# Mutating a minibinder against a phage ABA sandwich protein

The target is a phage ABA sandwich domain-containing protein from Paenibacillus.

Target sequence: MTLTREEILLLPPGRKLDRWIQEHIFKWIPWAEQRGDYATVVYQKPGEREPYMRTQRWEEAKKRHTIIPYSEIDFLLHAVYGDEDWSAEISAAWRIVERLKTTMDVSVYTDGNGKYASECGRWTVDDCNTAPEAICKSALLAVLNL

Starting binder sequence: SKEKAKKILKLIEAFEKAAQQILKELEKAIKEGDEDEIEEAIENFESVFEIFLEILQEILNSQ

Computed backbone of the complex, before any changes:
């Protein structure tokens, strides 16, 4: 599915926005372990040999479950491991700033009315209730050129 | 609307199937005394349930 500017701006902070940050900004690769009538989703970070696994090794997971790209089974309910609270926690959101600061100007500011805004390059998102929300949304717009 | 009801029914059916599978995994882990697998099954259920609620909310808020 192709993301749109409207989709990003209207999506509330939460797991779906965080997933978009991980996949589009940090380029984490989502894998799915099929477990019959559901799947578990795990992430492989760039440069790592295997995705994060909670209780089993990657080699064991491959023996016990069918493992496919997440995009091939996104119609199933699934568990998710290894996601981060990008849109809820400023310490996580600041890692987005640290990643983007080498390629574009990044600012985070307030409007005097208790709302937050963030600018990543030429993309600005304002009127957010929190700084993590503003950072996540402006960063996504910038990276996706939307 | 009838379209929302159909989407909700499909979501509930998917959740019932996922929950049944997770319960089988939990039962097996308990029988084997595998504490790591018990914890994993519980966490899998929590995550699946949270995603179920998110999708349900999206359906309820849609036109």
């Amino acid at each position: 599915m192709t993301l749109t500017r409207e989709e990003i701006l209207l999506l509330p902070p939460g797991r779906k926005l965080d997933r978009w940050i991980q996949e589009h900004i940090f380029k984490w690769i989502p894998w799915a372990e099929q477990r019959g009538d559901y799947a578990t989703v795990v992430y492989q970070k760039p440069g790592e040999r295997e995705p994060y696994m909670r209780t089993q090794r990657w080699e064991e997971a491959k023996k016990r479950h069918t493992i496919i790209p997440y995009s091939e089974i996104d119609f199933l309910l699934h568990a998710v491991y290894g996601d981060e609270d990008w849109s809820a926690e400023i310490s996580a959101a600041w890692r987005i700033v640290e990643r983007l600061k080498t390629t574009m100007d990044v600012s985070v500011y307030t409007d005097g009315n208790g709302k937050y805004a963030s600018e990543c390059g030429r993309w600005t998102v304002d009127d957010c209730n929190t700084a993590p929300e503003a950072i996540c949304k402006s960063a996504l717009l910038a990276v996706l050129n939307l | 609307s009838k379209e929302k009801a159909k989407k909700i029914l499909k979501l509930i059916e998917a959740f019932e199937k996922a929950a049944q599978q997770i319960l089988k995994e939990l039962e097996k882990a308990i029988k084997e005394g595998d504490e790591d697998e018990i914890e994993e099954a519980i966490e899998n259920f929590e995550s699946v349930f949270e995603i179920f609620l998110e999708i349900l909310q999206e359906i309820l808020n849609s036109q």

All structures and binding effects here are computed predictions rather than measurements.

## Around target Tyr38 and Arg54

Does Glu25Val/Val48Leu/Glu54Tyr improve the binder, or is it a liability? It is a large predicted liability, and the starting design remains the parent. In the parent, binder Val48 sits against target Tyr38, Leu77, His78 and Ala79, while binder Glu25 and Glu54 form salt bridges with target Arg35 and Arg15, respectively. The mutant cannot be docked reliably. Leucine may crowd valine's site, but the two lost charges could also matter.

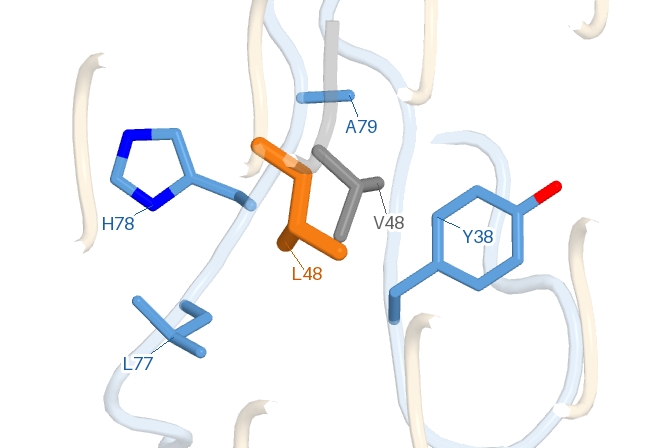
Val48Leu beside target Tyr38, Leu77, His78 and Ala79, with the old side chain gray, the new one orange and target residues blue. These views use one predicted model apiece and draw its polar contacts as dashes; only those that persist from model to model count as bonds in the text.

How would you characterise the effect of Leu11Ile/Ala14Phe/Asn44Phe? It is neutral, with predicted binding about the same. On the binder's second helix, Phe44 gives up asparagine's hydrogen bonds to target Tyr38 and Tyr81 but lies against both, as well as target Arg35, Thr40 and Ala79. Broader packing may offset the lost bonds. On the first helix, Ile11 still meets target Leu77, which Phe14 only grazes.

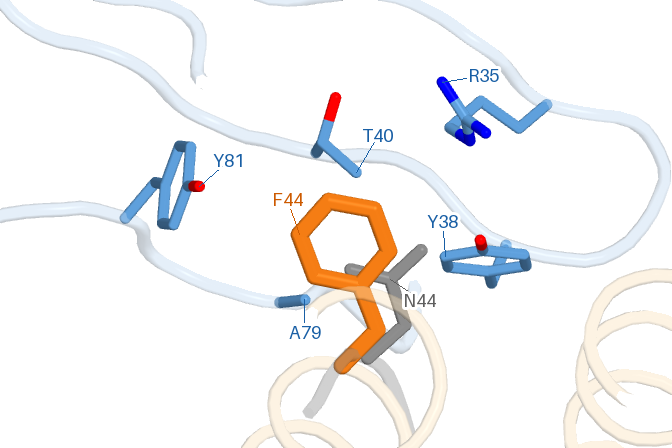
Asn44Phe among target Arg35, Tyr38, Thr40, Ala79 and Tyr81.

Should I prioritize Glu40Leu/Asn44Gln/Glu50Asp when choosing binders to make? There is no particular reason to, as predicted binding is unchanged. Binder Leu40 rests on target Arg54 and Thr55 but lacks glutamate's salt bridge to target Arg35. The conservative mutations preserve polar links: Gln44 hydrogen-bonds to target Tyr38, and Asp50 still pairs with target Arg15.

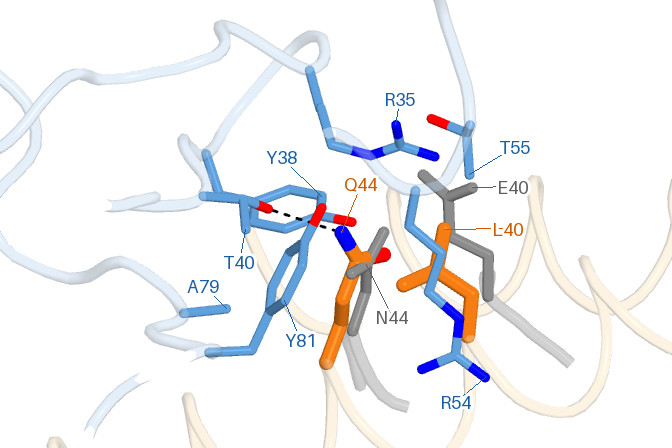
Asn44Gln and Glu40Leu with target Arg35, Tyr38, Thr40, Arg54 and Thr55.

Does Gln21Glu/Asp36His/Val48Phe help binding, or hinder it? It is predicted to hinder it. The parent's Gln21 hydrogen-bonds to the backbone of target Arg35, whereas its Asp36 hardly reaches target Thr55. No dependable complex emerges for the mutant. A larger residue at binder position 48 again accompanies a loss, which suggests limited room without isolating the cause.

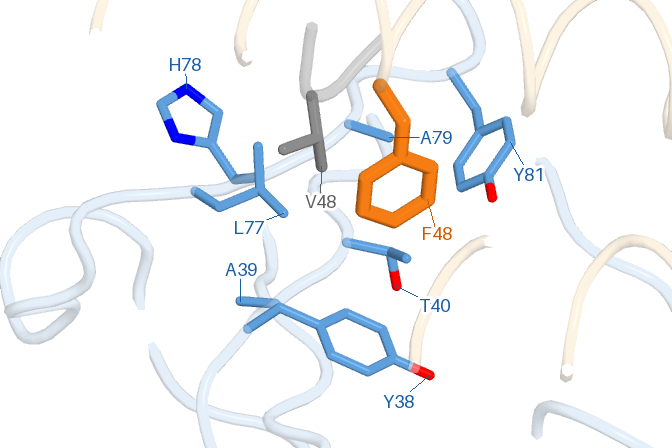
Val48Phe beside target Tyr38, Leu77, His78 and Ala79.

What is the effect of Glu39Ala/Glu43Ile/Glu54Thr? Modelled binding is essentially unaltered. Binder positions 39 and 43 lose their salt bridges to target Arg54, and position 54 loses its bridge to target Arg15, while Ile43 finds target Tyr81. These ion pairs may add little here, since water competes for charged groups, or the new packing may compensate.

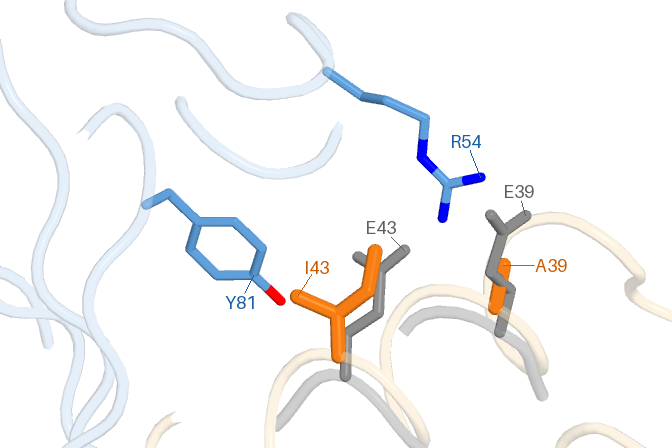
Glu43Ile and Glu39Ala with target Arg54 and Tyr81.

Does Asn44Asp/Ser47Phe/Glu58Trp deserve priority? Not especially, since computed binding stays level. Binder Asp44 retains hydrogen bonds to target Tyr38 and Tyr81. Phe47 loses serine's bond to the backbone of target Val80 but contacts target Ala79 and Tyr81. Trp58 exchanges a salt bridge with target Lys16 for contact with target Leu11 and Pro12, another trade of polar pairing for packing.

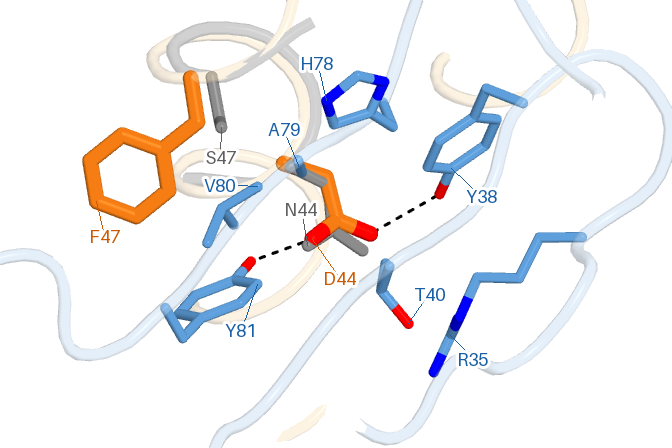
Asn44Asp and Ser47Phe near target Tyr38, Ala79, Val80 and Tyr81.

## The flanks at target Lys16, Arg19 and Thr55

Is Glu37Met/Phe52Tyr/Glu58Lys an improvement or a liability? It is neither, according to the prediction. Binder Met37 has no lasting target contact, and Tyr52 only brushes target Leu77. Lys58 replaces a salt bridge with a like charge near target Lys16. That should repel, but both lysines are flexible and may be able to ease apart.

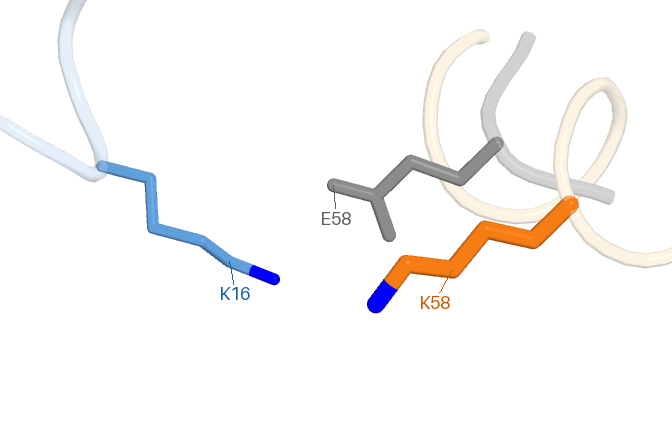
Glu58Lys next to target Lys16.

How does Phe15Trp/Ile51Tyr/Ile55Trp affect binding? Its predicted effect is neutral. Binder Trp15 stays against target Leu77, Tyr51 keeps contact with target His78 and hydrogen-bonds to target Arg19, and Trp55 reaches target Leu76. Binder Glu37 and Glu40 also pair with target Arg57, although Glu40 loses its hydrogen bond to target Thr55. Extra contacts do not necessarily make a better design.

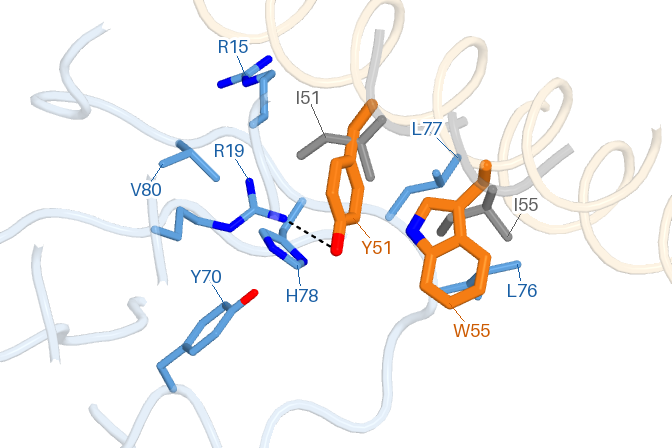
Ile51Tyr and Ile55Trp with target Arg19, Leu76, Leu77 and His78.

Should Phe15Tyr/Ile22Tyr/Glu40Met be among the first mutants made? No, predicted binding falls. In the parent, binder Phe15 and Ile22 cover target Leu77 and Tyr38, respectively, and binder Glu40 makes polar links to target Arg35 and Thr55. Methionine cannot form the salt bridge, and the tyrosines add bulk and polarity to the first helix. The mutant's placement is too uncertain to show which matters.

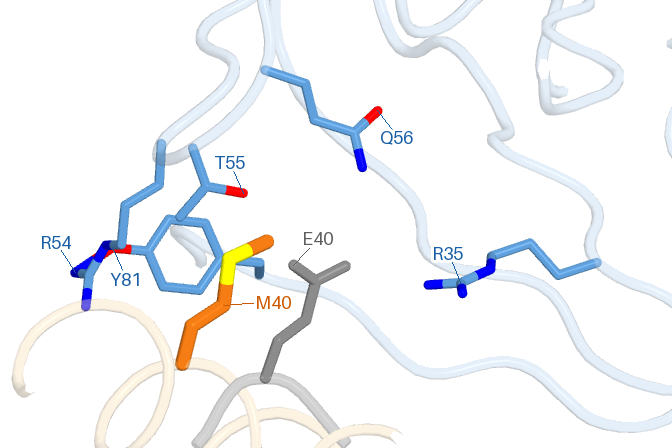
Glu40Met near target Arg35, Arg54, Thr55 and Tyr81.

Does Lys31Glu/Glu37Leu/Asn44Phe strengthen binding or weaken it? It is expected to do neither. Binder position 31 has no steady target contact before or after, Leu37 settles against target Thr55, and Phe44 repeats its broad packing around target Tyr38 and Tyr81. Binder Glu40 loses its bridge to target Arg35. This second neutral result with Phe44 suggests that the position tolerates an aromatic ring.

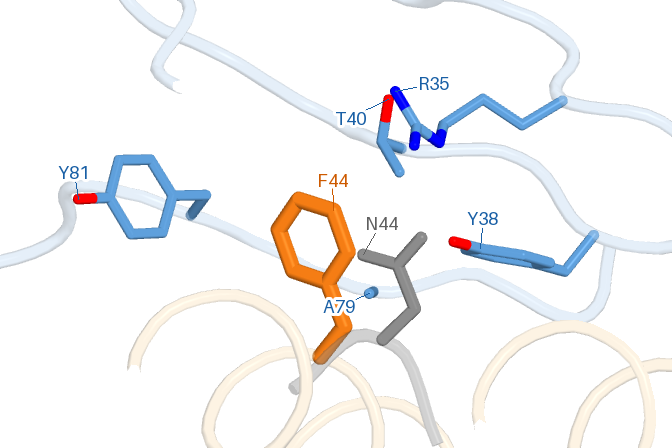
Asn44Phe surrounded by target Arg35, Tyr38, Thr40, Ala79 and Tyr81.

## Along target Phe75 to Tyr81

How would you describe the effect of Ala18Leu/Ile51Ser/Glu58Asp? It is unfavourable, as predicted binding suffers. The parent's Ala18 lies against target Tyr38, its Ile51 against target His78, and its Glu58 pairs with target Lys16. Leucine could overfill alanine's space, while the other mutations shorten contacting side chains. Without a trustworthy model of the bound mutant, the cause remains open.

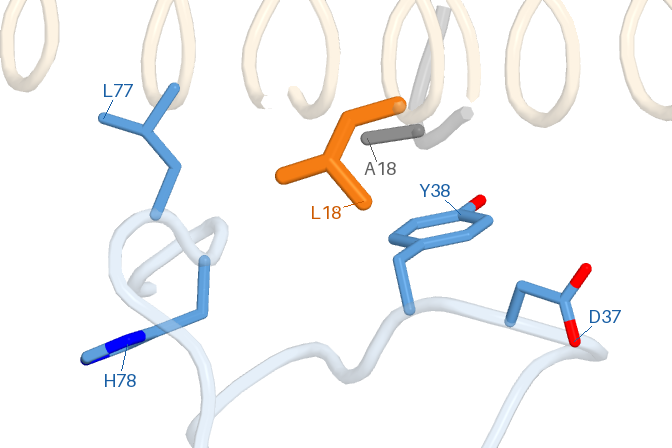
Ala18Leu beside target Asp37, Tyr38, Leu77 and His78.

Should I prioritize Ala14Lys/Ile51Ser/Ile55Leu? Yes, predicted binding rises greatly, and this mutant becomes the parent. Binder Ser51 hydrogen-bonds to the backbone of target His78, which isoleucine's side chain cannot do. Leu55 nestles against target Phe75 and Leu77, where Ile55 only skimmed the latter. Lys14 makes just glancing contact with target Asp37 and Leu77.

Elsewhere, binder Ala18 gains contact with target Asp37 and binder Glu54 pairs with target Arg19, while binder Glu25 loses its bridge to target Arg35. A small hydroxyl and a differently branched hydrophobe may seat the second helix better. No mutation earns the credit alone, however, and Ser51 also appears in the preceding, unfavourable mutant.

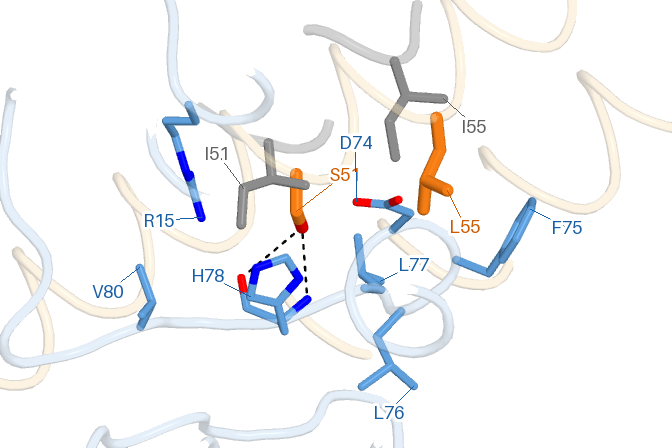
Ile51Ser and Ile55Leu along target Phe75, Leu76, Leu77 and His78.

Does Glu40Tyr/Glu43Asp/Asn44Asp improve on this parent, or is it a liability? It is a severe liability in the prediction. Binder Tyr40 leaves target Thr55 and bonds to target Tyr81. Asp43 pairs with target Arg15 instead of Arg54, which now pairs with binder Asp44 and loses binder Glu39. Farther along, binder Glu54 and Leu55 lose target Arg19 and Leu77, respectively. Rearranged charge pairs may disturb the whole helix, though Asp44 is tolerated in an earlier mutant.

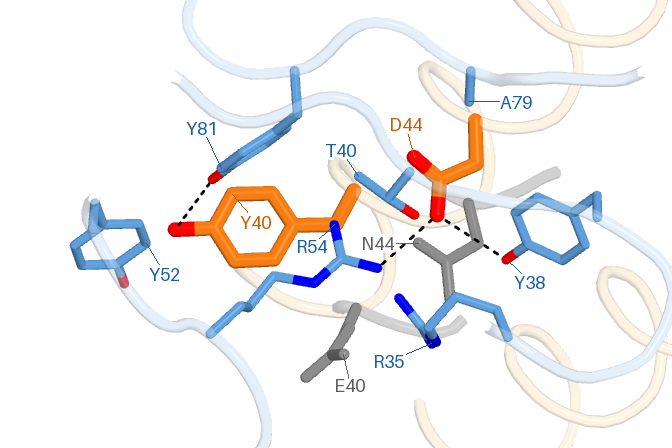
Asn44Asp and Glu40Tyr with target Tyr38, Arg54, Ala79 and Tyr81.

What does Lys14Met/Ser51Arg/Phe52Asn do to binding? Computed binding suffers badly. All three new side chains touch target Leu77, but Arg51 lacks serine's bond to the backbone of target His78, and binder Leu55 loses target Phe75. Arginine may be too long for the close fit that serine allows. Replacing Phe52 with a polar residue could also loosen the binder's own packing.

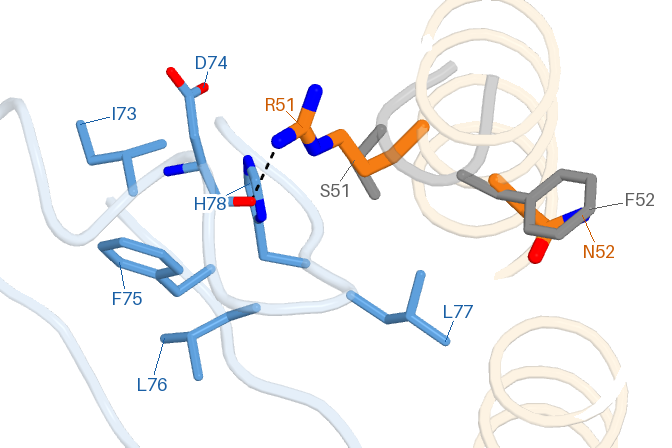
Ser51Arg and Phe52Asn near target Phe75, Leu76, Leu77 and His78.

Is Glu43Asn/Glu50Gln/Ser51Asn worth prioritizing? No, binding is predicted to fall. Binder Asn51 still hydrogen-bonds to target His78, though serine's link to that residue's backbone is gone. Asn43 and Gln50 are uncharged, so the salt bridges to target Arg54 and Arg15 disappear. Either the altered bond or the lost charge pairing could contribute.

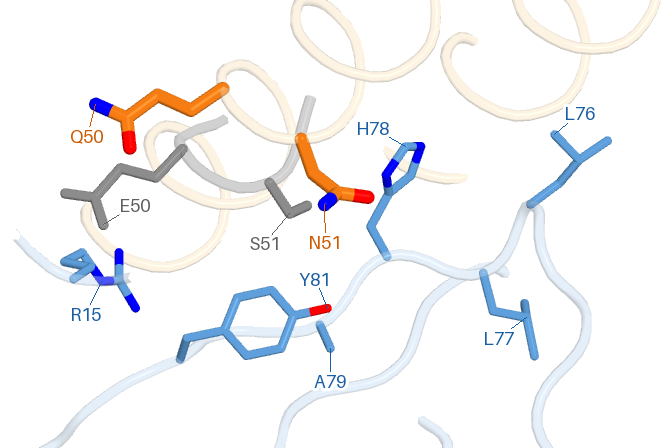
Ser51Asn and Glu50Gln with target Arg15, Leu77 and His78.

Is Ala18Val/Glu50Gln/Ser51Asp a gain or a liability? It is a large predicted liability. Binder Val18 adds contact with target Leu77, and Asp51 keeps a bond to the backbone of target His78. However, Gln50 cannot form a salt bridge with target Arg15, and binder Glu54 loses target Arg19. Pressing aspartate's charge against target Leu77 may be costly because it must shed water, and valine may crowd the first helix.

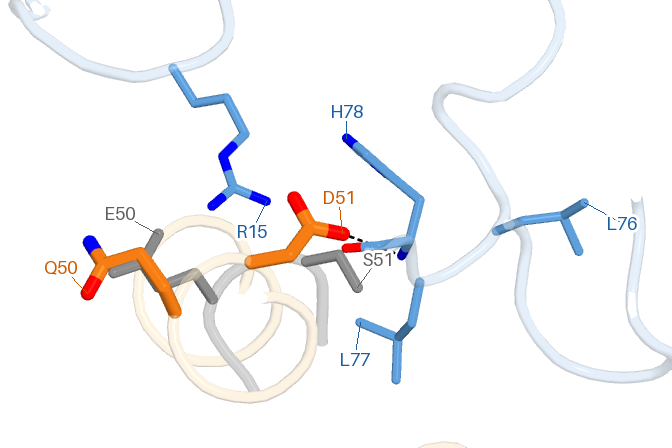
Ser51Asp and Glu50Gln beside target Arg15, Leu76, Leu77 and His78.

How would you characterise Phe15His/Glu39Asp/Val48His? It is strongly unfavourable for modelled binding. His48 puts a larger, polar ring where valine fits among target Tyr38, Leu77, His78 and Ala79. His15 reduces hydrophobicity near target Leu77, and Asp39 shortens a partner of target Arg54. As with the other mutants that enlarge Val48, no convincing bound arrangement emerges, consistent with crowding.

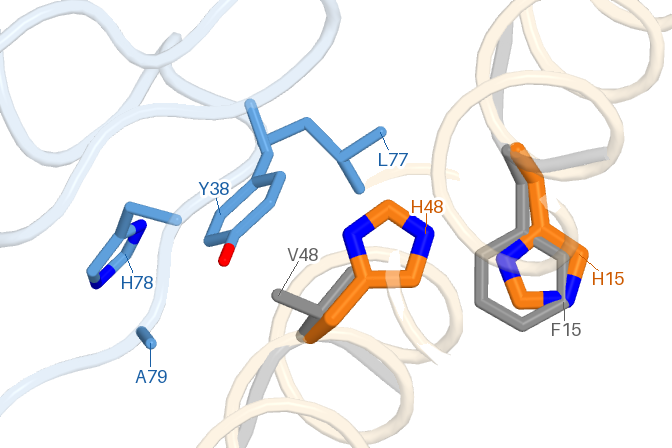
Val48His and Phe15His, laid onto the parent's pose, with target Tyr38, Leu77, His78 and Ala79.

## From target Arg54 across to Leu77

Should I put Lys10Glu/Glu37Gln/Glu43Asn ahead of the parent? Yes, predicted binding rises, and this mutant becomes the new parent. Binder Glu10 has no stable target contact, and Gln37 remains at the fringe of target Thr55. Asn43 gives up a salt bridge to target Arg54, which now lies against binder Glu39 instead of Glu40. These contacts do not explain the gain.

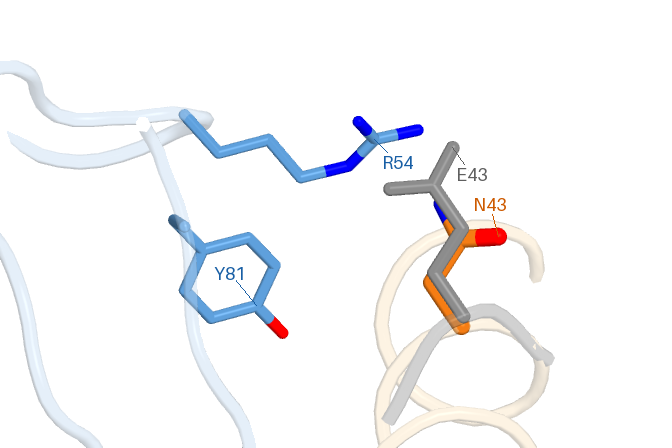
Glu43Asn near target Arg54 and Tyr81.

Does Ala18His/Ser51Ile/Leu55Ile improve binding or impair it? It is predicted to impair it greatly, so the parent stays. Restoring the isoleucines removes binder position 51's bond to the backbone of target His78 and position 55's close contact with target Phe75 and Leu77. His18 bonds to the backbone of target Leu77, but binder Gln21 loses its bonds to target Arg35 and Asp37, and binder Asn44 its bond to target Tyr38. This supports the value of Ser51 with Leu55, although histidine's bulk may share the blame.

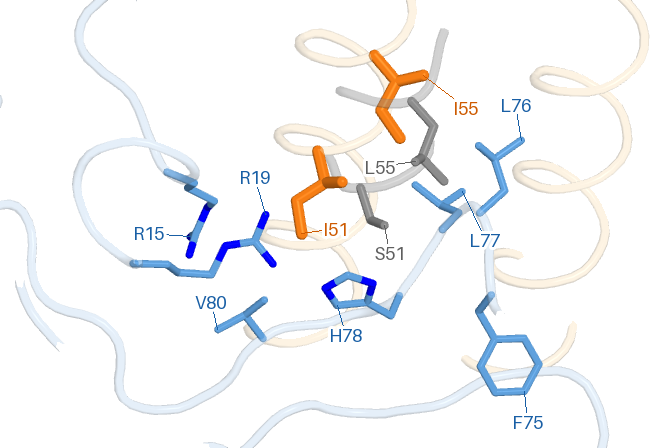
Ser51Ile and Leu55Ile along target Phe75, Leu76, Leu77 and His78.

## The whole interface

The best design carries Lys10Glu/Ala14Lys/Glu37Gln/Glu43Asn/Ile51Ser/Ile55Leu. It is predicted to bind far better than the starting design, and its interface is modelled with confidence.

Final binder sequence: SKEKAKKILELIEKFEKAAQQILKELEKAIKEGDEDQIEEAINNFESVFESFLELLQEILNSQ

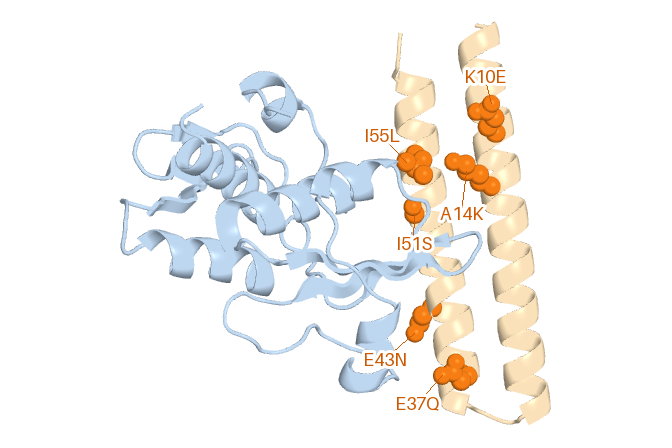
The final complex, with the target pale blue, the binder pale orange and side chains that differ from the start as orange spheres.

The predictions favor a binder with compact side chains facing target Tyr38 and the stretch from Phe75 to Ala79. On the second helix, that means a small hydrophobe at Val48, a small hydrogen-bonding residue at Ser51 for the backbone of target His78, and Leu55 against target Phe75 and Leu77. On the first helix, Ala18 and Ile22 cover target Tyr38, Glu25 hydrogen-bonds to it, and Gln21 bonds to the nearby target backbone. Binder Asn44 links target Tyr38 and Tyr81, and binder Ser47 bonds to the backbone of target Val80, though both tolerate replacement in the starting design.

Around this centre, the favored design places acids opposite basic residues: binder Glu39, Glu40, Glu50, Glu54 and Glu58 meet target Arg54, Arg35, Arg15, Arg19 and Lys16, respectively. Several salt bridges can be lost without a predicted penalty, so they appear secondary to the central fit.

The predictions argue against enlarging binder Ala18 or Val48, or replacing Ser51 with something bulkier. Every such mutant fares worse than its parent, although each also carries other mutations, so these preferences remain inferences.